The target was a YlbF family regulator.

Target sequence: MNVMELAAELGKMIKADPRIEELNRARAAYEADKELQAAVNEYNAQSEALNQEYRKDTPDQEFLKLIEERIHALYKQISMNVNMVALNAAQDAVNSFMNEVNGEITYQITGERPCTHDCSTCSGCEH

Starting nanobody, numbered sequentially along the chain: EVQLVESGGGVVQPGGSLRLSCVASRIAFRFSWIAWYRQTPGNQRDWLATISPSGGTYYADSVKGRFTVSRDNAKNTVYLQMNSLRPEDTALYYCRDEVLEYWGQGTLVTVSS

Here is the predicted structure of the unmutated complex.
């Protein structure tokens, strides 16, 4: 079995991992949440309006303030949405999992693991 | 829960450079407004720079031209590139989500010969 065949088998095992399955479910719920998607769409539109106003020779400071206040309100709304919270958690779990996988590959290549918060387990965290 | 973790602090000589990182987790990062602050003992935290979700950047006059804030949404990370460092830049540096009001724990930067 060559390196590319092993890489393919690794990809299949990762795809079947419960963390990946949860990420897929959370993404689907994110896309299906109409209230959340409306907030995201308005956020994008307000962000474009903000950018266009900043590009003007003399931006209207009252208009900028109003757009920024609305963008901040939308960010709070998006951040509190249950499907957004679930998606963020699922992404964090997959990122941690993939960091562990990549760390093992790096360890097998170099004999050193990537640095983590616990420097007692990582030779690369010396000052 | 939302976490912001700063890193990249250290000791550098005057005129030197450092790049700080702020890694965020459990956050809708691509919608976030992230800022850098610094604090010396006995003083309030001073705002330095803010980066918008779209990459728009804003700076305090004291650091404009020397510091550059940037973001990498794929890594949930905001950077502060600090150039032409001076002894008065010695401080504890924090990142903050400006809207959700979460703070990191800070990373120490010391500029001395």
């Amino acid at each position: 079995m060559n390196v590319m065949e092993l890489a393919a088998e690794l990809g299949k095992m990762i795809k079947a991992d419960p963390r990946i399955e949860e990420l897929n479910r959370a993404r689907a719920a994110y896309e299906a949440d109409k209230e959340l998607q409306a907030a995201v769409n308005e956020y994008n539109a307000q962000s474009e309006a903000l950018n266009q106003e900043y590009r003007k020779d003399t931006p209207d400071q009252e208009f900028l303030k109003l757009i920024e206040e609305r963008i901040h309100a939308l960010y709070k709304q998006i951040s509190m949405n249950v499907n957004m919270v679930a998606l963020n958690a699922a992404q964090d779990a997959v990122n941690s999992f993939m960091n562990e996988v990549n760390g093992e590959i790096t360890y097998q290549i170099t004999g050193e693991r990537p640095c983590t918060h616990d420097c007692s387990t990582c030779s690369g965290c010396e000052h | 829960e939302v976490q912001l973790v700063e890193s990249g602090g250290g000791v550098v000589q005057p005129g030197g450079s450092l790049r700080l990182s702020c890694v965020a987790s459990r956050i809708a990062f691509r919608f976030s407004w992230i800022a850098w602050y610094r604090q010396t003992p006995g003083n309030q935290r001073d705002w330095l720079a803010t980066i918008s979700p779209s990459g728009g950047t804003y700076y305090a006059d004291s650091v404009k031209g020397r510091f550059t804030v940037s973001r990498d949404n794929a890594k949930n990370t905001v950077y502060l590139q600090m150039n032409s460092l001076r002894p008065e830049d010695t401080a504890l540096y924090y990142c903050r989500d400006e809207v959700l009001e979460y703070w990191g724990q800070g990373t120490l930067v010391t500029v001395s010969s």

Every structure and binding outcome here is a computed prediction, with no measured affinity behind it.

## Candidate 1: Y58R

Y58R, in the binder's CDR2, outperformed the starting design in silico and became the template, the design on which further substitutions were made. The tyrosine had only grazed the target's Y54, and the arginine found no lasting partner in this model, so the contacts did not explain the gain.

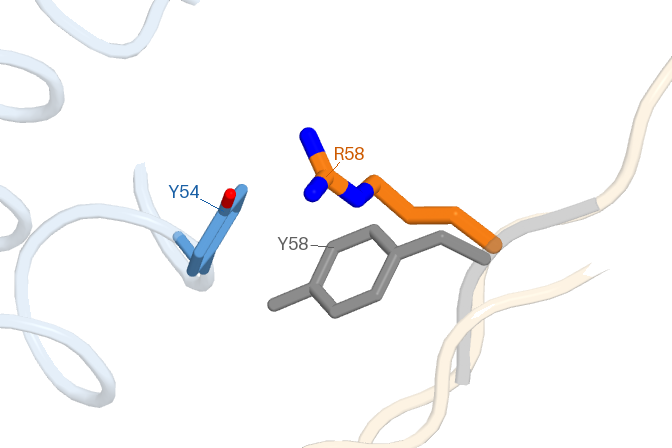
Y58R beside target Y54, with the old side chain in gray, the new one in orange and the target residue in blue. Only one of the repeated predictions is pictured each time, with dashes for its possible hydrogen bonds; the description keeps to bonds found in a majority of the models.

## Candidate 2: D97V

The CDR3 substitution D97V was predicted to weaken binding greatly and was dropped. The aspartate had rested against the target's Y75 and hydrogen-bonded to it. With valine, the nanobody could not be placed reliably on the target. A valine side chain cannot accept a hydrogen bond, which suggests that this polar link helped anchor the loop.

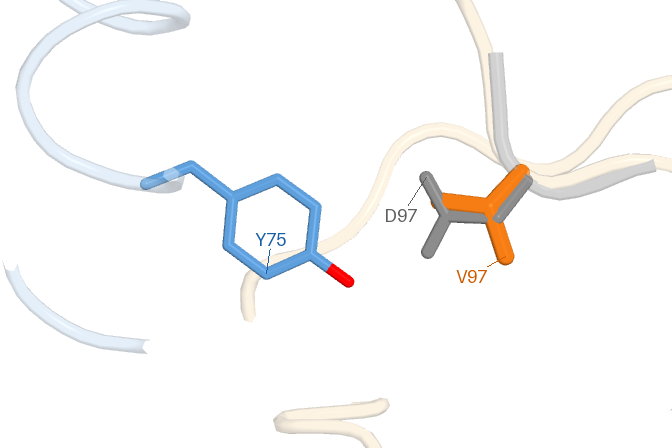
D97V laid onto the template's pose, with target Y75.

## Candidate 3: R30Q, S32A, E98D

Combining R30Q and S32A in CDR1 with E98D in CDR3 gave a better predicted binder, and all three entered the template. Glutamine gave up the arginine's hydrogen bond to target Y30, so that bond appeared dispensable. Position 98 had no consistent contact before or after.

Alanine at 32 lay against target Y75, as serine had. A small nonpolar side chain may suit that ring better, although the gain could not be assigned to any one substitution.

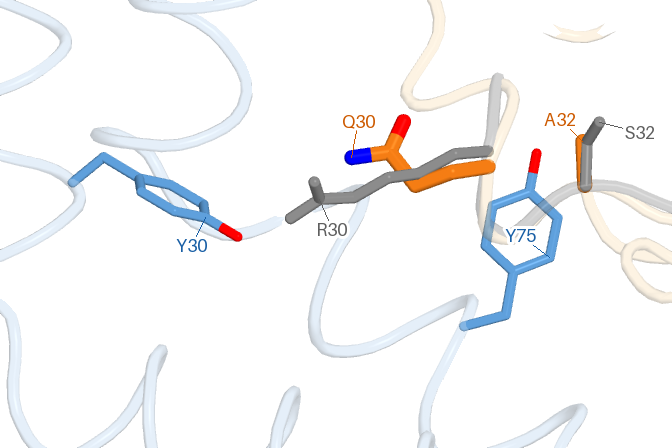
S32A and R30Q, with target Y30 and Y75.

## Candidate 4: A32S, R58Y, V99I

Two reversions, A32S and R58Y, came with V99I in CDR3. The candidate scored below the template and was set aside.

In the template's model, R58 now formed a hydrogen bond to target Y54 and a salt bridge with target E68. Uncharged tyrosine lost both and merely brushed Y54. S32 still met target Y75, and I99 kept valine's contacts with target H72, Y75 and K76, while the binder's W33 slipped off H72. Losing the arginine's polar links was a plausible cause, though not an isolated one.

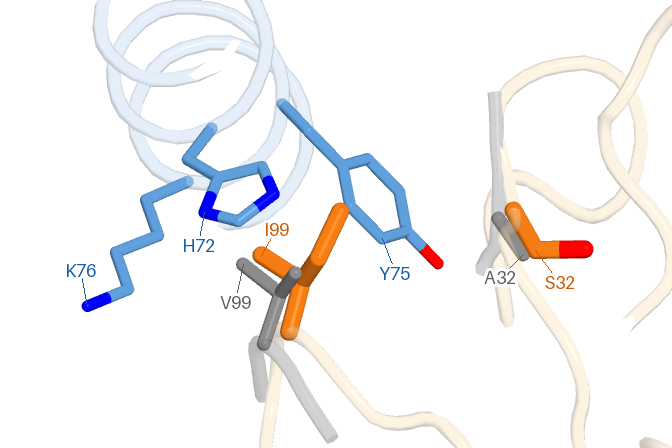
V99I and A32S, with target H72, Y75 and K76.

## Candidate 5: F31I, P53A

With F31I in CDR1 and P53A in CDR2, the design underperformed by a wide margin in silico, and neither was kept. F31 had nestled among the target's V40, Y43, Y75 and I78. Isoleucine preserved most of this, including the backbone hydrogen bond to Y43, but no longer reached V40.

A53 sat more firmly against Y43 than proline had. Elsewhere, binder S54 gained a hydrogen bond to target N51, and binder W33 lost its contact with H72. The hydrophobic pocket may need the reach of an aromatic ring, though removing proline could also have loosened CDR2.

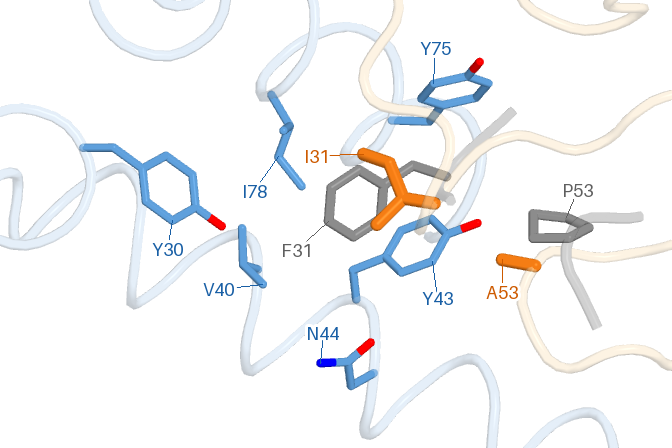
F31I and P53A, with target residues including V40, Y43, Y75 and I78.

## Candidate 6: W33N

On its own, W33N in CDR1 was expected to reduce affinity, so tryptophan stayed. Its broad ring had covered the target's I71 and H72, whereas asparagine only skimmed target Y43. A short polar side chain probably could not replace that packing against the helix.

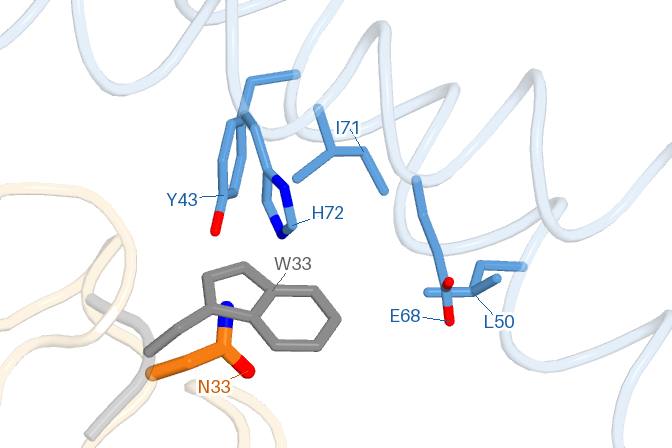
W33N, with target Y43, L50, E68, I71 and H72.

## Candidate 7: R58K, L100F

Pairing R58K with L100F in CDR3 produced a poorer predicted binder and left the template unchanged. Lysine kept the salt bridge with target E68 but lost the hydrogen bond to Y54. Phenylalanine touched the same target residues as leucine (Y75, K76 and S79), and binder R26 added a backbone hydrogen bond to target D92.

Arginine's branched tip can serve two partners more readily than lysine's single amine. That may have been the difference, but the extra bulk at 100 could also have contributed.

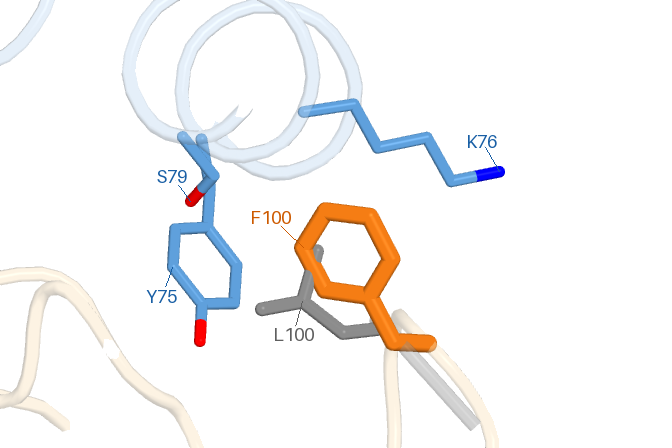
L100F, with target Y75, K76 and S79.

## Candidate 8: R26Y

R26Y, in CDR1, scored about level with the template and was not adopted. Both side chains lay against the target's A89 and D92, and the salt bridge with D92 gave way to a backbone hydrogen bond. A positive charge therefore seemed optional here, at least when the packing survived.

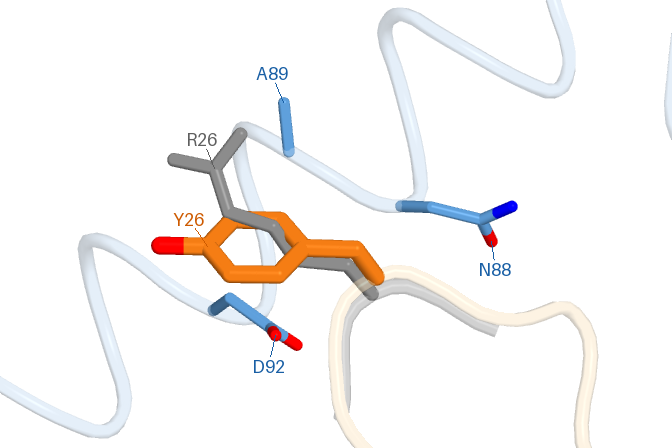
R26Y, with target N88, A89 and D92.

## Candidate 9: S52L, G56R

The CDR2 substitutions S52L and G56R were together predicted to strengthen binding, and this candidate became the template. Neither original residue had engaged the target consistently. Now L52 lightly touched target L50, and R56 lay against target Y54.

Arginine's long chain and flat tip can pack well on an aromatic ring, while leucine suits a hydrophobic neighbor. The pair probably helped by extending the interface, although their separate shares were unknown.

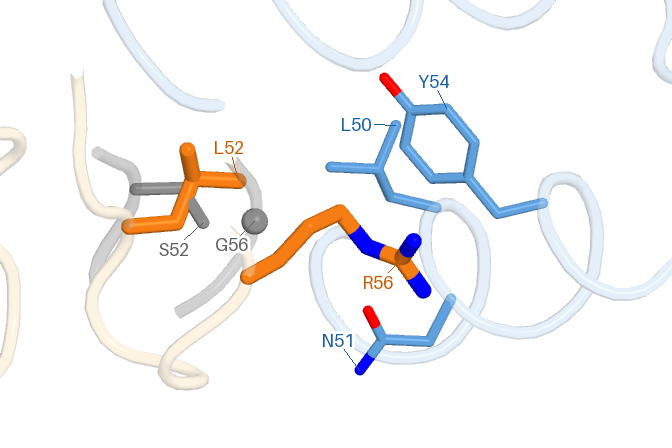
G56R and S52L, with target L50, N51 and Y54.

## Candidate 10: R58G, L100Q

A candidate carrying R58G and L100Q underperformed the new template in silico and was discarded. Glycine removed the links to target Y54 and E68. Glutamine held on to target Y75 but lost leucine's contacts with K76 and S79. The binder's W33 also lost a hydrogen bond to target Y43 that it had made in the template. Both polar bonding and packing thinned, and either could account for the decline.

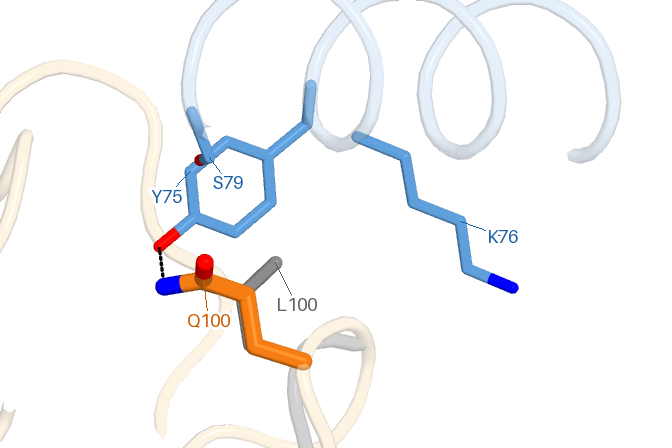
L100Q, with target Y75, K76 and S79.

## Candidate 11: F31W, D97S, L100M

F31W, D97S and L100M together scored far below the template, and none was retained. No dependable bound arrangement emerged, so there were no new contacts to interpret.

All three original residues had touched target Y75. Tryptophan may have crowded the pocket that held F31, and serine may have been a poor stand-in for aspartate's hydrogen bond. The latter reading agreed with D97V, but this combination could not confirm it.

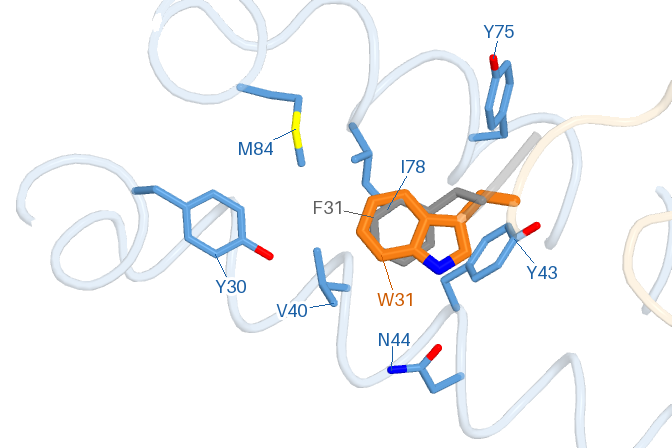
F31W, with target residues including V40, Y43, Y75 and I78.

## Candidate 12: A28F, F31E, R56Y

The set A28F, F31E and R56Y was expected to reduce affinity sharply, and the template stood. The modelled complex was too uncertain to read. Beforehand, A28 had met target M84, F31 had filled its pocket, and R56 had leaned on target Y54. Burying a charged glutamate among V40, Y43, Y75 and I78 would probably be costly, though the two new aromatic residues might also have interfered.

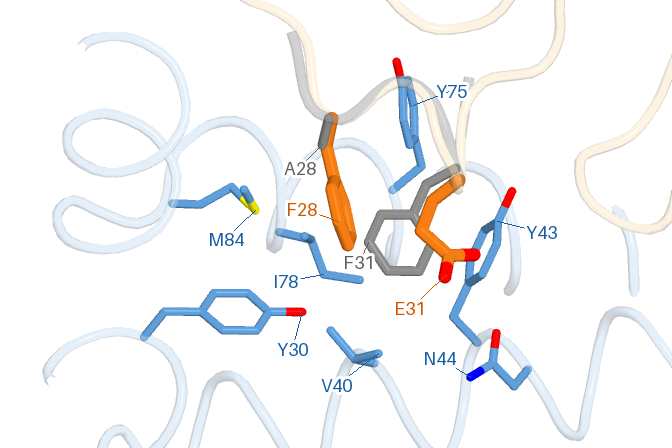
F31E and A28F, with target residues including V40, Y43, Y75, I78 and M84.

## Candidate 13: W33Y, D97M, V99I

Introducing W33Y, D97M and V99I made a much poorer predicted binder, which was not carried forward. Its position on the target was unresolved.

In the template, W33 had hydrogen-bonded to target Y43 and spanned L50, E68, I71 and H72, a surface that tyrosine might cover less fully. Methionine could not reproduce D97's hydrogen bond to Y75, and isoleucine added bulk where V99 had met H72, Y75 and K76. Given the D97V result, losing the aspartate may have been enough.

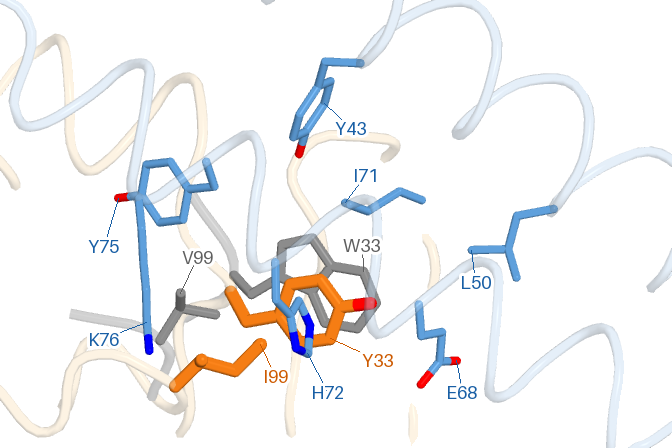
W33Y and V99I laid onto the template's pose, with target residues including Y43, I71, H72 and Y75.

## Candidate 14: A28F, A32G

Two CDR1 substitutions, A28F and A32G, were predicted to weaken binding severely, so both alanines remained. Their methyl groups had rested on target M84 and Y75, respectively, and the candidate had no convincing binding mode. Phenylalanine may have been too large beside M84, while glycine removed a packing group and could have made the loop more flexible.

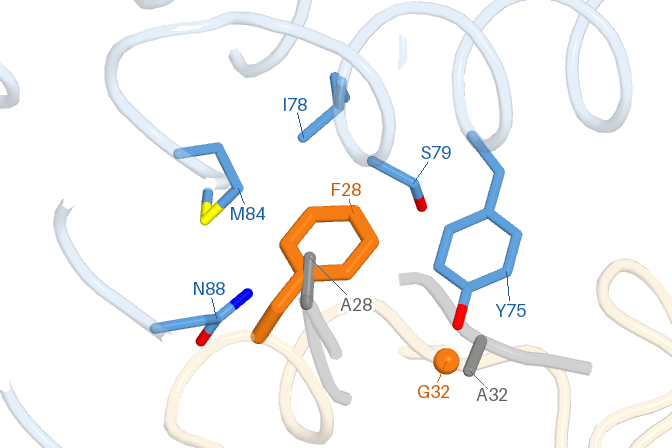
A28F and A32G, with target Y75, I78, S79, M84 and N88.

## Candidate 15: R26L, A32Y, L52F

With R26L, A32Y and L52F, the design scored far below the template and was rejected. It yielded no trustworthy complex. Previously, R26 had formed a salt bridge with target D92, A32 had sat against Y75, and L52 had grazed L50.

Because R26Y had shed the same salt bridge with little predicted effect, crowding by the new rings, especially at 32, seemed the likelier explanation.

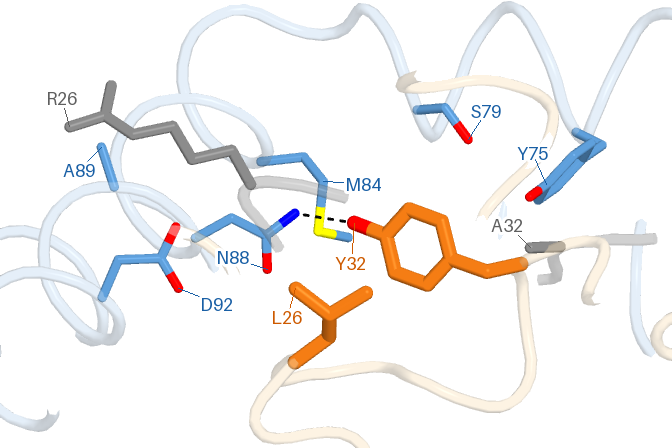
A32Y and R26L, with target residues including Y75, A89 and D92.

## Candidate 16: A32P, S54A

A32P with S54A in CDR2 underperformed heavily in silico, leaving the template as it was. Where this nanobody would sit could not be established. A32 had contacted target Y75, whereas S54 had only a glancing contact with target N51. Proline restricts the backbone and may have distorted the stretch between the binder's F31 and W33, but an effect of S54A could not be excluded.

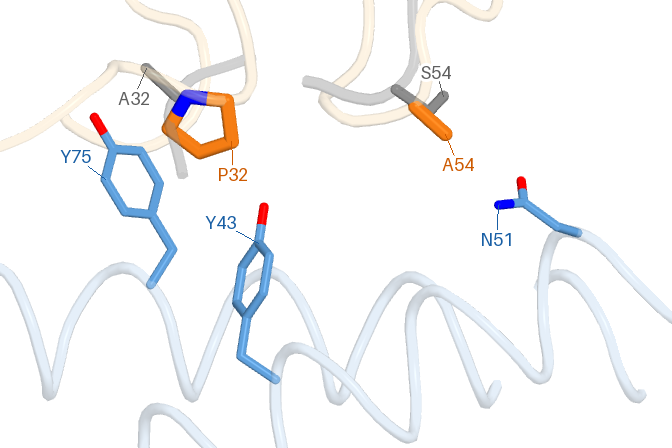
S54A and A32P laid onto the template's pose, with target Y43, N51 and Y75.

## What the target wants

The best design was candidate 9, which carried R30Q, S32A, S52L, G56R, Y58R and E98D. It far outperformed the starting nanobody in silico, and its interface was modelled with confidence.

Final sequence: EVQLVESGGGVVQPGGSLRLSCVASRIAFQFAWIAWYRQTPGNQRDWLATILPSGRTRYADSVKGRFTVSRDNAKNTVYLQMNSLRPEDTALYYCRDDVLEYWGQGTLVTVSS

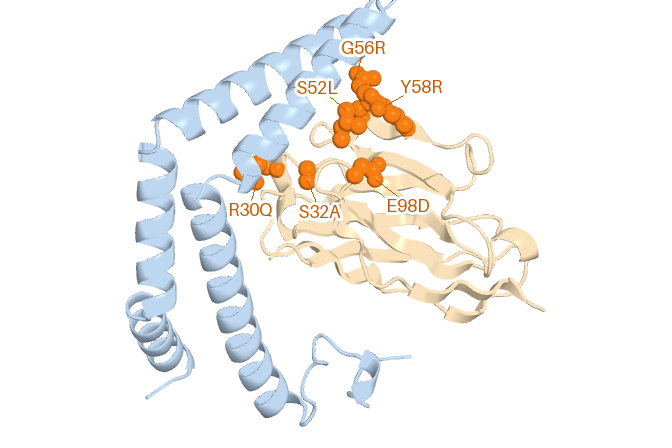
The final complex, with the target in pale blue, the binder in pale orange and side chains that differ from the start as orange spheres.

The predictions favor a binder that surrounds the target's Y75. In CDR1, that means phenylalanine at 31 for the pocket formed by target V40, Y43, Y75 and I78, a small residue such as alanine at 32, and tryptophan at 33 reaching across to target I71 and H72. In CDR3, they favor aspartate at 97 to hydrogen-bond with Y75, backed by valine at 99 and leucine at 100 along the same target helix.

Around this core, the models favor arginine at 58 to link target Y54 and E68, the pairing of leucine at 52 with arginine at 56, and alanine at 28 beside target M84. Position 26 accepts either arginine or tyrosine.

The clearest things to avoid, each tested alone, are a nonpolar valine at 97 and a small polar asparagine at 33. Replacing F31, putting a large ring at 28, or using glycine, proline or tyrosine at 32 also accompanied large predicted losses, though always alongside other substitutions.